# Reading a minibinder interface on the ATP synthase epsilon chain

The binder covers a patch of strands and loops on the ATP synthase epsilon chain from Actinomyces. The strands present leucine, valine and phenylalanine side chains, with aspartates and arginines around them.

Target sequence: MAPAVLTVEIVSRNGGTAWEGEASQVSVPLDDGEMGILPGHQPVLALLGTGTVRLTTVEGTPVEVPVARGFCSVDHNTITVAADLAGAEVAAAGAAPGSAGESSGTMTSAE

Starting minibinder, 68 residues: PSDYFPLNKAQRKFFIRFYPWFQDNVAPKVSEKKALELLKLILQELAKNPGGTDDEWLKIAMKVIKDN

Here is the predicted structure of the unmutated complex.
């Protein structure tokens, strides 16, 4: 048994579960910043901004799931991220920003 | 205020069910910025009524939408 883990579920409005599993930490994008969540976090509900949900699995693997609009609910180590768009849906709705080689360029016409 | 709200468990469950309805029935009729503002106002008003019921919270949400 991991002594302190977060149970995470990231779902999209039309795509179902984009990611689920157990994590040691989660960071969600907000309208005006980010909210970091560790085990024991107070219960809250937050409105998502457009950005990337970042988490570290209990095995130490980093996971990044892009999201646009929605909310995050935190309840005693259970985190539900419900977004209008999640994962590949975000890139499909907008132009893909480049993948591994470019983290934040101004490439607006990759195609 | 901002983007997070210390709602109790029942209120969070209410909002989880309410949000899809809002996105289907309210969000398409206003700008994206306006929809976010309405959701923030709804959550602010819910936080003021922690002892309510789903019906009461729905009425609060609908009043915010109607008044704004």
């Amino acid at each position: 048994m991991a002594p302190a883990v977060l149970t995470v579920e990231i779902v999209s409005r039309n795509g179902g579960t984009a990611w689920e599993g157990e994590a040691s930490q989660v960071s969600v994008p907000l309208d005006d910043g980010e909210m970091g969540i560790l085990p024991g976090h107070q219960p809250v509900l937050a409105l998502l901004g457009t950005g990337t949900v970042r988490l570290t699995t209990v095995e130490g693997t980093p996971v990044e799931v892009p999201v646009a609009r929605g909310f995050c609910s935190v309840d005693h180590n259970t985190i539900t991220v419900a977004a209008d768009l999640a994962g590949a849906e975000v890139a499909a709705a907008g132009a893909a920003p480049g993948s591994a080689g470019e983290s934040s360029g101004t490439m607006t016409s990759a195609e | 205020p901002s983007d997070y709200f210390p709602l109790n468990k029942a209120q969070r469950k209410f909002f989880i069910r309410f949000y899809p309805w809002f996105q289907d029935n309210v969000a398409p009729k206003v700008s994206e910025k306006k929809a976010l503002e309405l959701l923030k106002l709804i959550l602010q008003e819910l936080a003021k009524n922690p002892g309510g019921t789903d019906d009461e919270w729905l009425k609060i949400a609908m009043k915010v939408i109607k008044d704004n």

Nothing here has been assayed: the structures and all effects on binding are model predictions.

The binder's N-terminal loop forms backbone hydrogen bonds with target L45 and L47, and its first two helices supply the remaining contacts. Each design is made from the best one so far, called the working design, and compared with it. Mutations always refer to the binder.

## Design 1: L39W + K40I

L39W + K40I is predicted to diminish binding sharply. Both original helix 2 residues rest against target L47, and K40 forms a salt bridge with target D31. The variant cannot be placed reliably on the target. Added bulk and the missing charge are both plausible causes, and the starting sequence remains the working design.

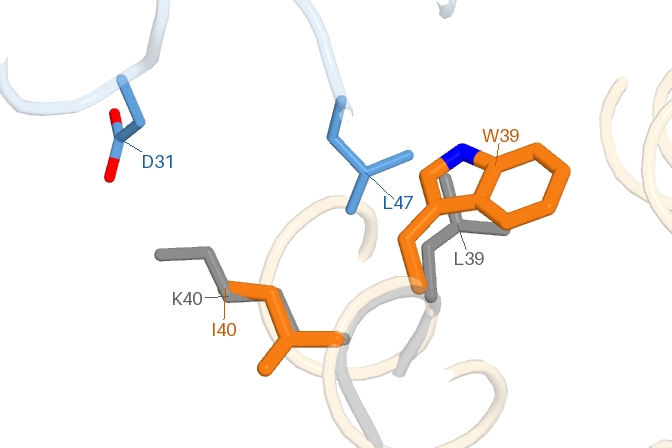
L39W + K40I laid onto the earlier pose, with old side chains in gray, new ones in orange and target D31 and L47 in blue. Only one of the repeated predictions is pictured each time, with dashes for its possible hydrogen bonds; the discussion ignores those that don't recur across predictions.

## Design 2: D3H

D3H leaves predicted binding essentially unchanged. In the binder's loop, D3 lies near the like charges of target D31 and D32. Histidine touches and hydrogen-bonds to both, while keeping the backbone bond to target L47. The contacts do not explain why this brings no gain, and the mutation is not kept.

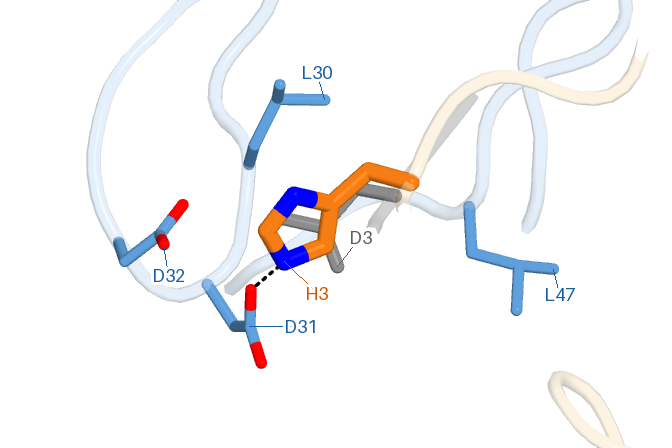
D3H beside target L30, D31, D32 and L47.

## Design 3: Q23E

Q23E is predicted to diminish binding. The helix 1 glutamine hydrogen-bonds to target D84. Glutamate touches target R13, but loses that bond and brings a negative charge near D84. Replacing a hydrogen-bond donor with a repelling group probably accounts for the loss, and Q23 stays.

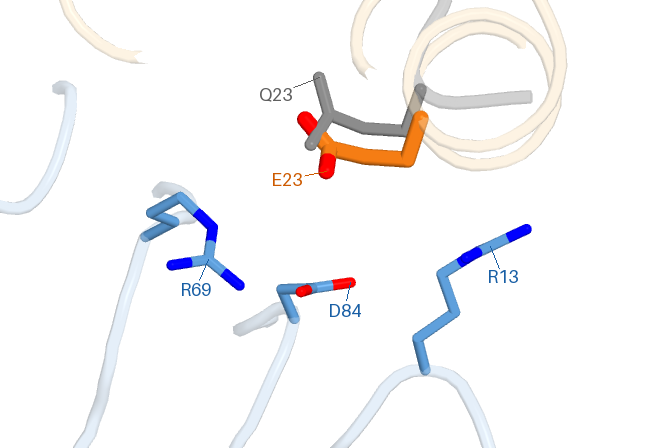
Q23E with target R13, R69 and D84.

## Design 4: P1Q + L39K

Together, P1Q + L39K are predicted to boost binding. Binder position 1 makes no lasting target contact before or after, and K39 lies against target L47 as the leucine did. Lysine can pack through its hydrocarbon stem, and its charge may suit this acidic target, but the contacts do not show which mutation helps. Both enter the working design.

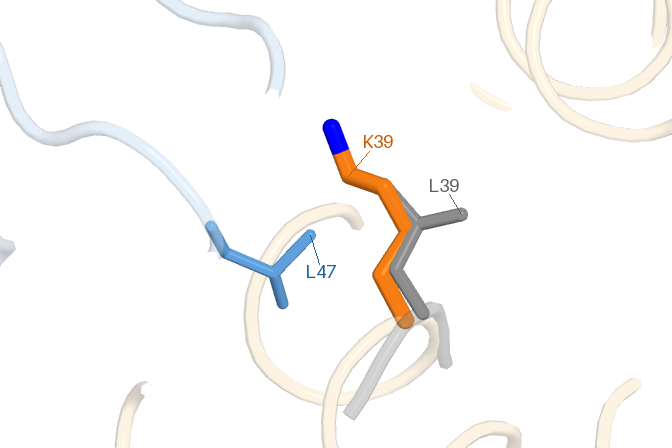
L39K next to target L47.

## Design 5: D3Y

A boost in binding is predicted for D3Y. Tyrosine keeps the loop's backbone bond to target L47 and lies against target L30, D31, D32 and L47. Binder K40 meanwhile loses its contacts with target D31 and L47.

Relief of charge repulsion may contribute, but histidine also removes the acid, without benefit in the starting sequence. The broader packing of tyrosine is therefore a likely part of the explanation. D3Y is carried forward.

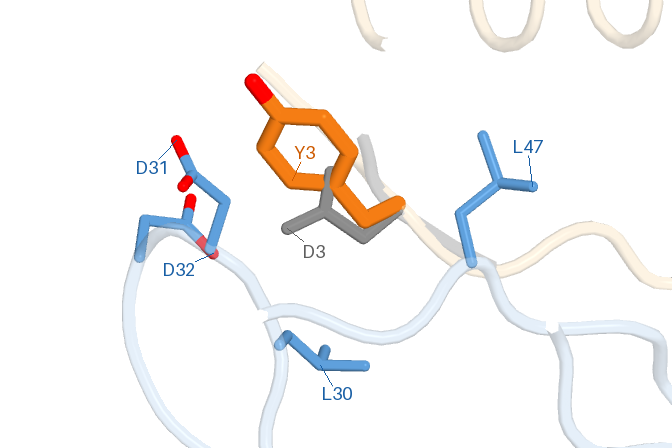
D3Y among target L30, D31, D32 and L47.

## Design 6: R12Y + E32R

R12Y + E32R is predicted to diminish binding greatly. In the working design, binder R12 touches target V44 and L45 and pairs with target D75, while binder E32 pairs with target R69. No dependable pose emerges for the variant. Neither new residue can form the original salt bridge, so either could be responsible, and both are dropped.

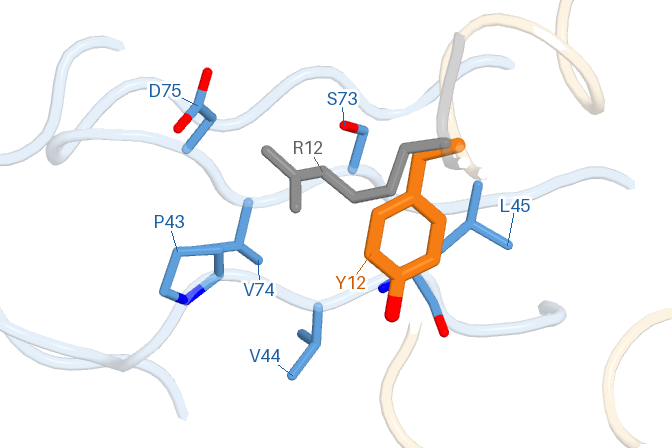
R12Y laid onto the earlier pose, near target V44, L45, S73 and D75.

## Design 7: M62L

With M62L, predicted binding holds about steady. Neither methionine nor leucine makes a persistent target contact from this helix 3 position, which fits a neutral exchange of hydrophobic residues. The working design keeps M62.

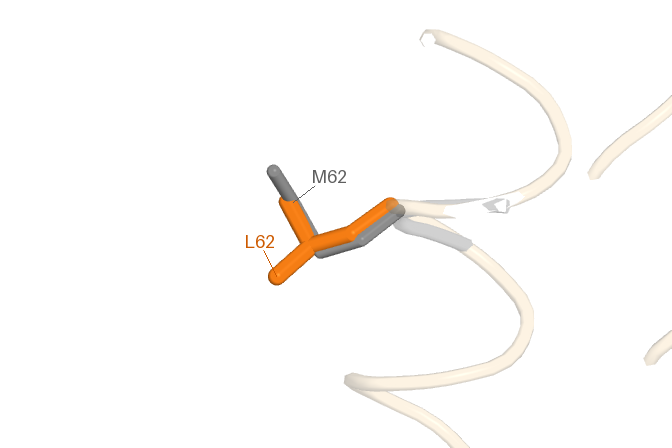
M62L, with no target residue close enough to be drawn.

## Design 8: Y3L + L36F

Binding is predicted to diminish steeply with Y3L + L36F. Binder L3 keeps the backbone bond to target L47 but no longer packs against that residue or target D32. On helix 2, F36 touches target D31 and L47 just as leucine did, while binder R12 loses target V44. Reduced loop packing or crowding by the new ring could explain the result, and neither mutation is kept.

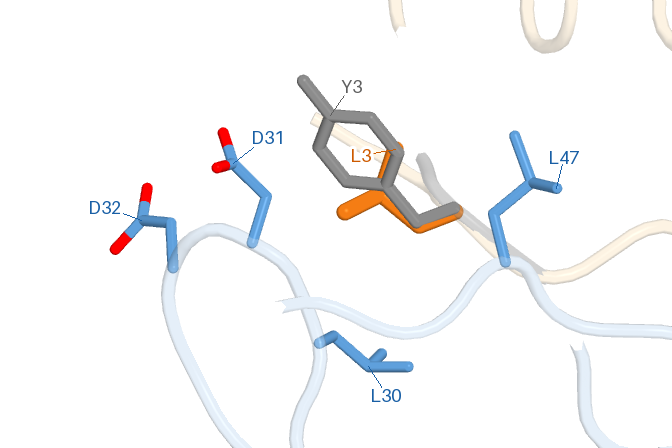
Y3L beside target L30, D31, D32 and L47.

## Design 9: F5W + D24E

F5W + D24E is predicted to diminish binding. Binder W5 retains the backbone bond to target L45 and the contact with target L47. On helix 1, however, the salt bridge from D24 to target R13 becomes a glancing contact with E24. Binder L36 also loses target D31 and L47. Even conservative exchanges can apparently upset the fit, although their separate effects are unknown. Both are set aside.

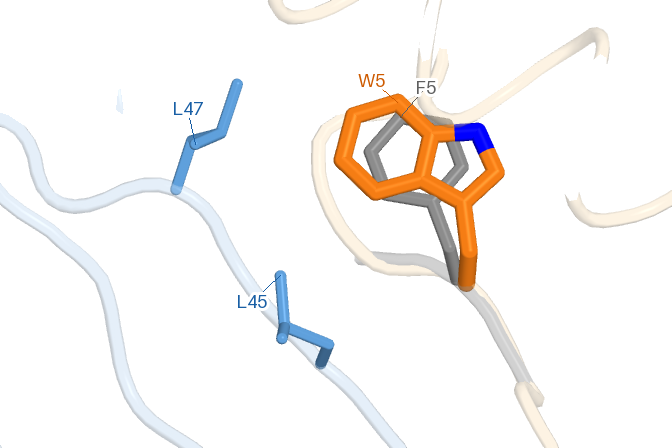
F5W with target L45 and L47.

## Design 10: Y4I

Y4I is predicted to boost binding. The loop tyrosine touches target M35 and A46, whereas isoleucine settles against target L30, M35 and V44. Binder S2 also gains a hydrogen bond to target D32. A compact, branched side chain seems to fit these hydrophobic neighbours better and may help seat the loop. Y4I joins the working design.

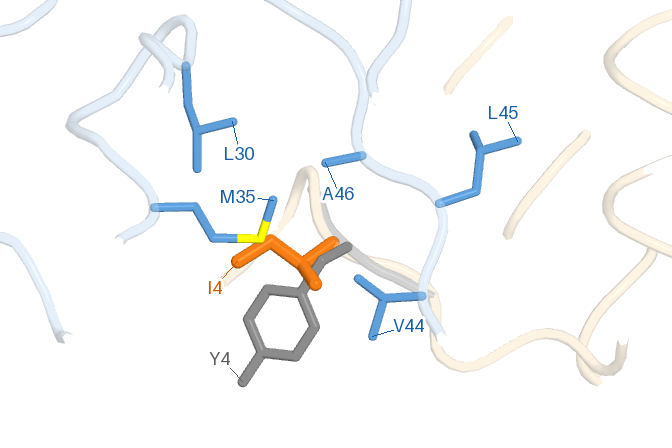
Y4I among target L30, M35, V44, L45 and A46.

## Design 11: R12L + K39E

The prediction for R12L + K39E is greatly diminished binding. The binder adopts a different pose, in which position 12 leaves target V44, L45 and D75 for target S73, T80 and A82. Binder position 39 leaves target L47 and only grazes target F71. The lost salt bridge to D75 and the extra acid facing an acidic target are both possible causes. R12 and K39 stay.

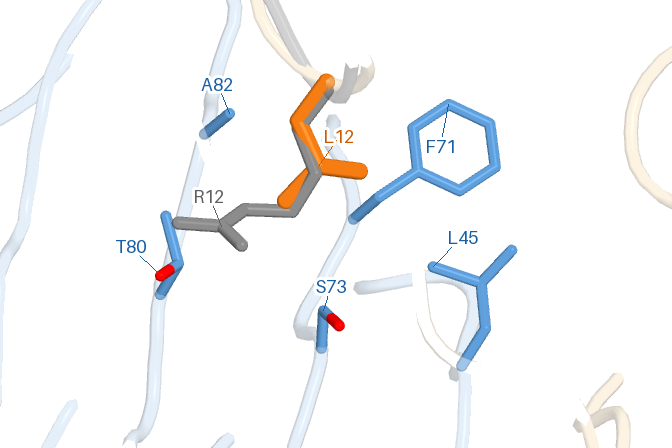
R12L with the old binder laid onto the new pose, near target L45, F71, S73, T80 and A82.

## Design 12: F5Q

F5Q is predicted to diminish binding substantially. Glutamine preserves the loop's backbone bond to target L45 but gives up the packing against target L47, and binder S2 loses its bond to target D32. The backbone bond alone appears insufficient without a hydrophobic side chain beside it, so F5 is retained.

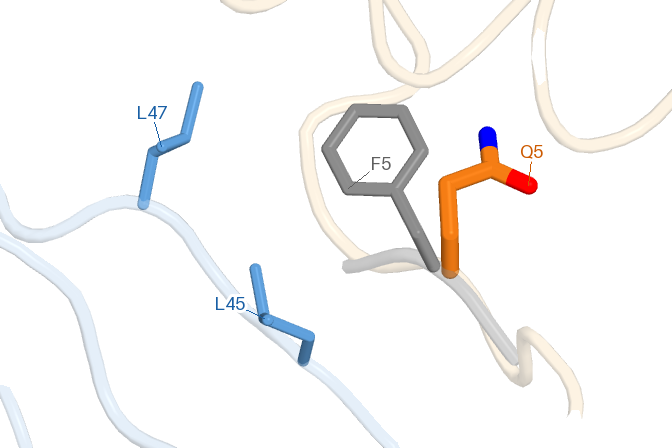
F5Q next to target L45 and L47.

## Design 13: L43Y

With L43Y, binding is predicted to diminish sharply. The helix 2 leucine contacts both target L45 and L47. Tyrosine touches L45 and hydrogen-bonds to its backbone, but loses L47. Although binder K40 regains its salt bridge to target D31, the loop loses the bonds from S2 to target D32 and from Y3 to target L47. The larger side chain probably displaces the loop, and it is not adopted.

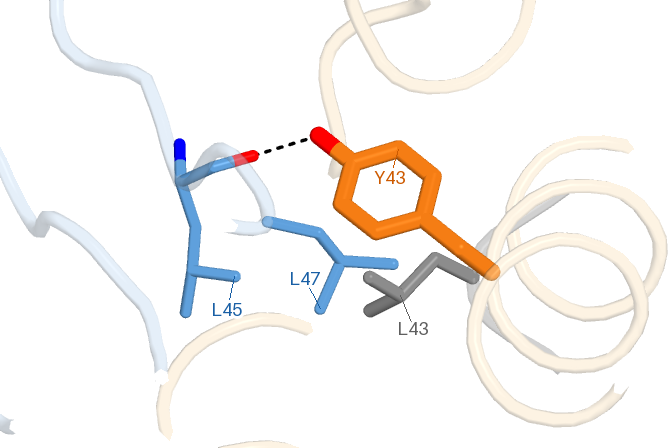
L43Y beside target L45 and L47.

## Design 14: Y19W

Y19W is predicted to diminish binding. From helix 1, tyrosine lies against target G70 and F71 and hydrogen-bonds to the G70 backbone and target D84. Tryptophan keeps only the F71 contact. New contacts elsewhere, including binder L7 with target L45, apparently fail to make up for the missing hydroxyl. Y19 stays.

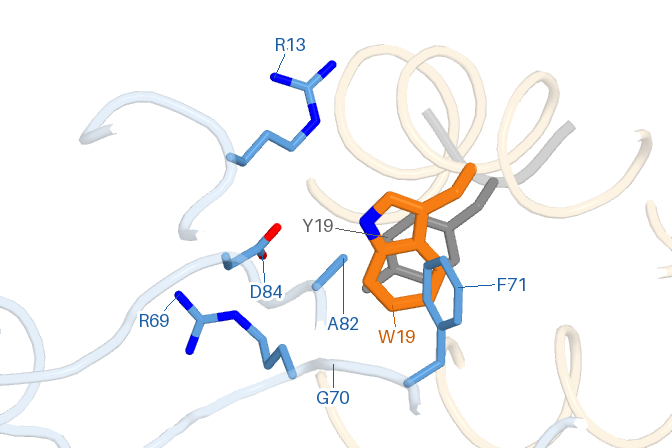
Y19W near target R13, G70, F71 and D84.

## Design 15: L43H

Severely diminished binding is predicted for L43H. Leucine sits against target L45 and L47, but the histidine variant yields no trustworthy pose from which to read contacts. Taken with L43Y, this suggests that a ring bearing polar atoms is a poor match for these target leucines. The working design is unchanged.

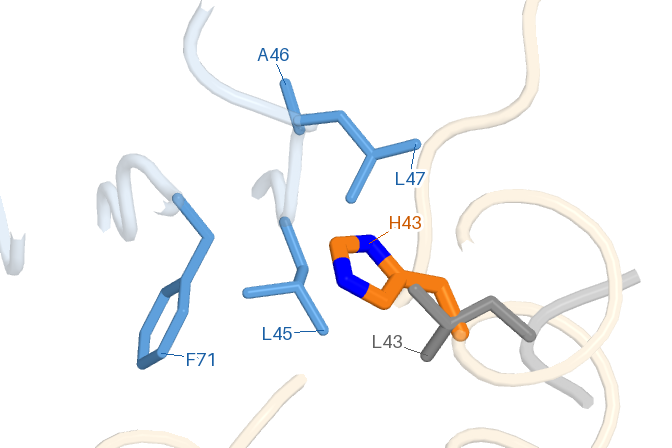
L43H laid out with target L45, A46, L47 and F71.

## Design 16: F5D

F5D is predicted to diminish binding by a wide margin. Aspartate loses both the packing against target L47 and the backbone bond to target L45. Binder Y3 also loses its backbone bond and its contacts with target D31 and D32, though binder K40 again pairs with D31. A charge beside the hydrophobic strand seems to loosen much of the loop, and the mutation is discarded.

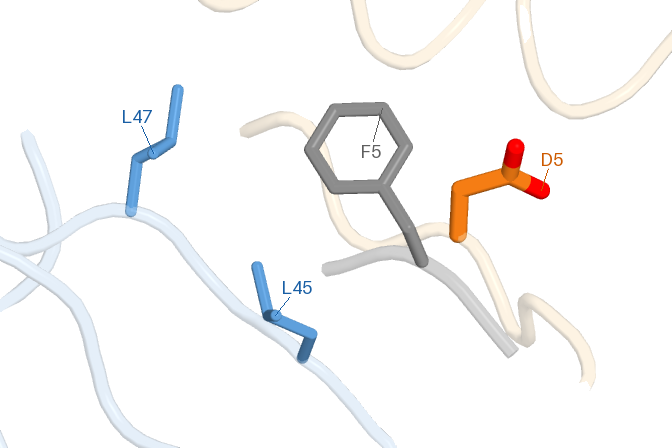
F5D with target L45 and L47.

## Design 17: Y3R + P20D

Y3R + P20D is predicted to diminish binding heavily. Binder R3 gains a salt bridge to target D31 and keeps the backbone bond to target L47, but no longer packs against L47. On helix 1, where P20 only brushes target R13, D20 forms a salt bridge and a hydrogen bond with it. Binder S2 loses its bond to target D32. Lost aromatic packing or the removal of proline's backbone constraint may outweigh the new charge pairs. Neither mutation is kept.

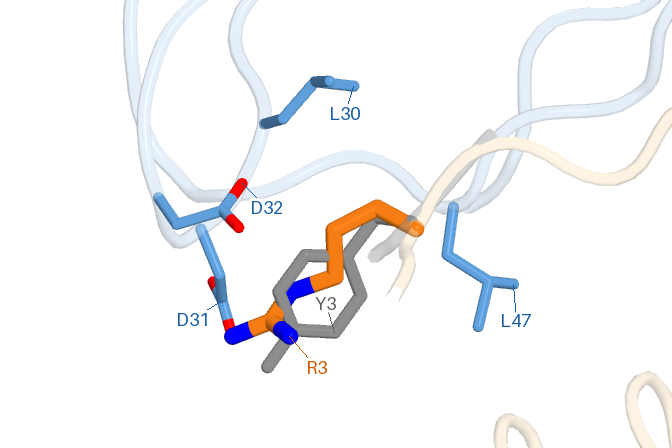
Y3R among target L30, D31, D32 and L47.

## The final design: P1Q + D3Y + Y4I + L39K

Design 10 is the best of the series, and its accumulated mutations are predicted to boost binding greatly over the start.

Final sequence: QSYIFPLNKAQRKFFIRFYPWFQDNVAPKVSEKKALELKKLILQELAKNPGGTDDEWLKIAMKVIKDN

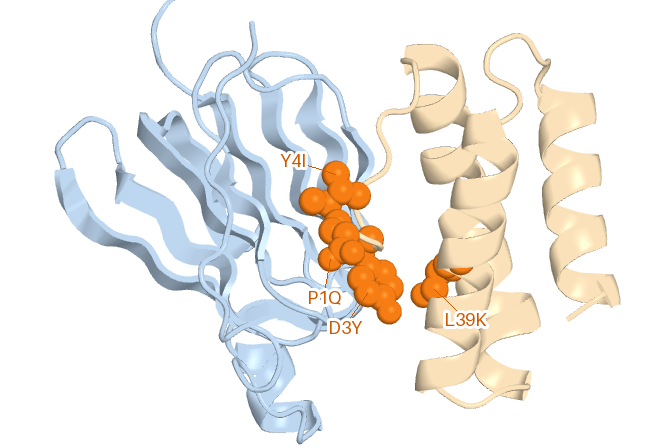
The final complex, with the target in pale blue, the binder in pale orange and the side chains of P1Q + D3Y + Y4I + L39K as orange spheres.

## What this target wants from a binder

The predictions favor an interface centred on target L45 and L47, with backbone hydrogen bonds from binder positions 3 and 5. In that loop, they favor tyrosine at 3, a branched hydrophobic residue at 4 and phenylalanine at 5. Leucine at binder position 43 covers the same two target residues. Lysine is compatible with position 39, although its contribution is never isolated.

Around this centre, the favored design matches the target's polar groups. Binder Y19 and Q23 offer hydrogen bonds to target D84, and single mutations support both. Binder R12, D24 and E32 pair with target D75, R13 and R69 respectively, though the evidence for keeping them comes only from double mutations.

The predictions argue against polar or charged side chains at binder position 5, polar rings at 43 and an acid beside target D84. They also suggest that a new hydrogen bond or salt bridge is a poor trade when it costs packing against target L47.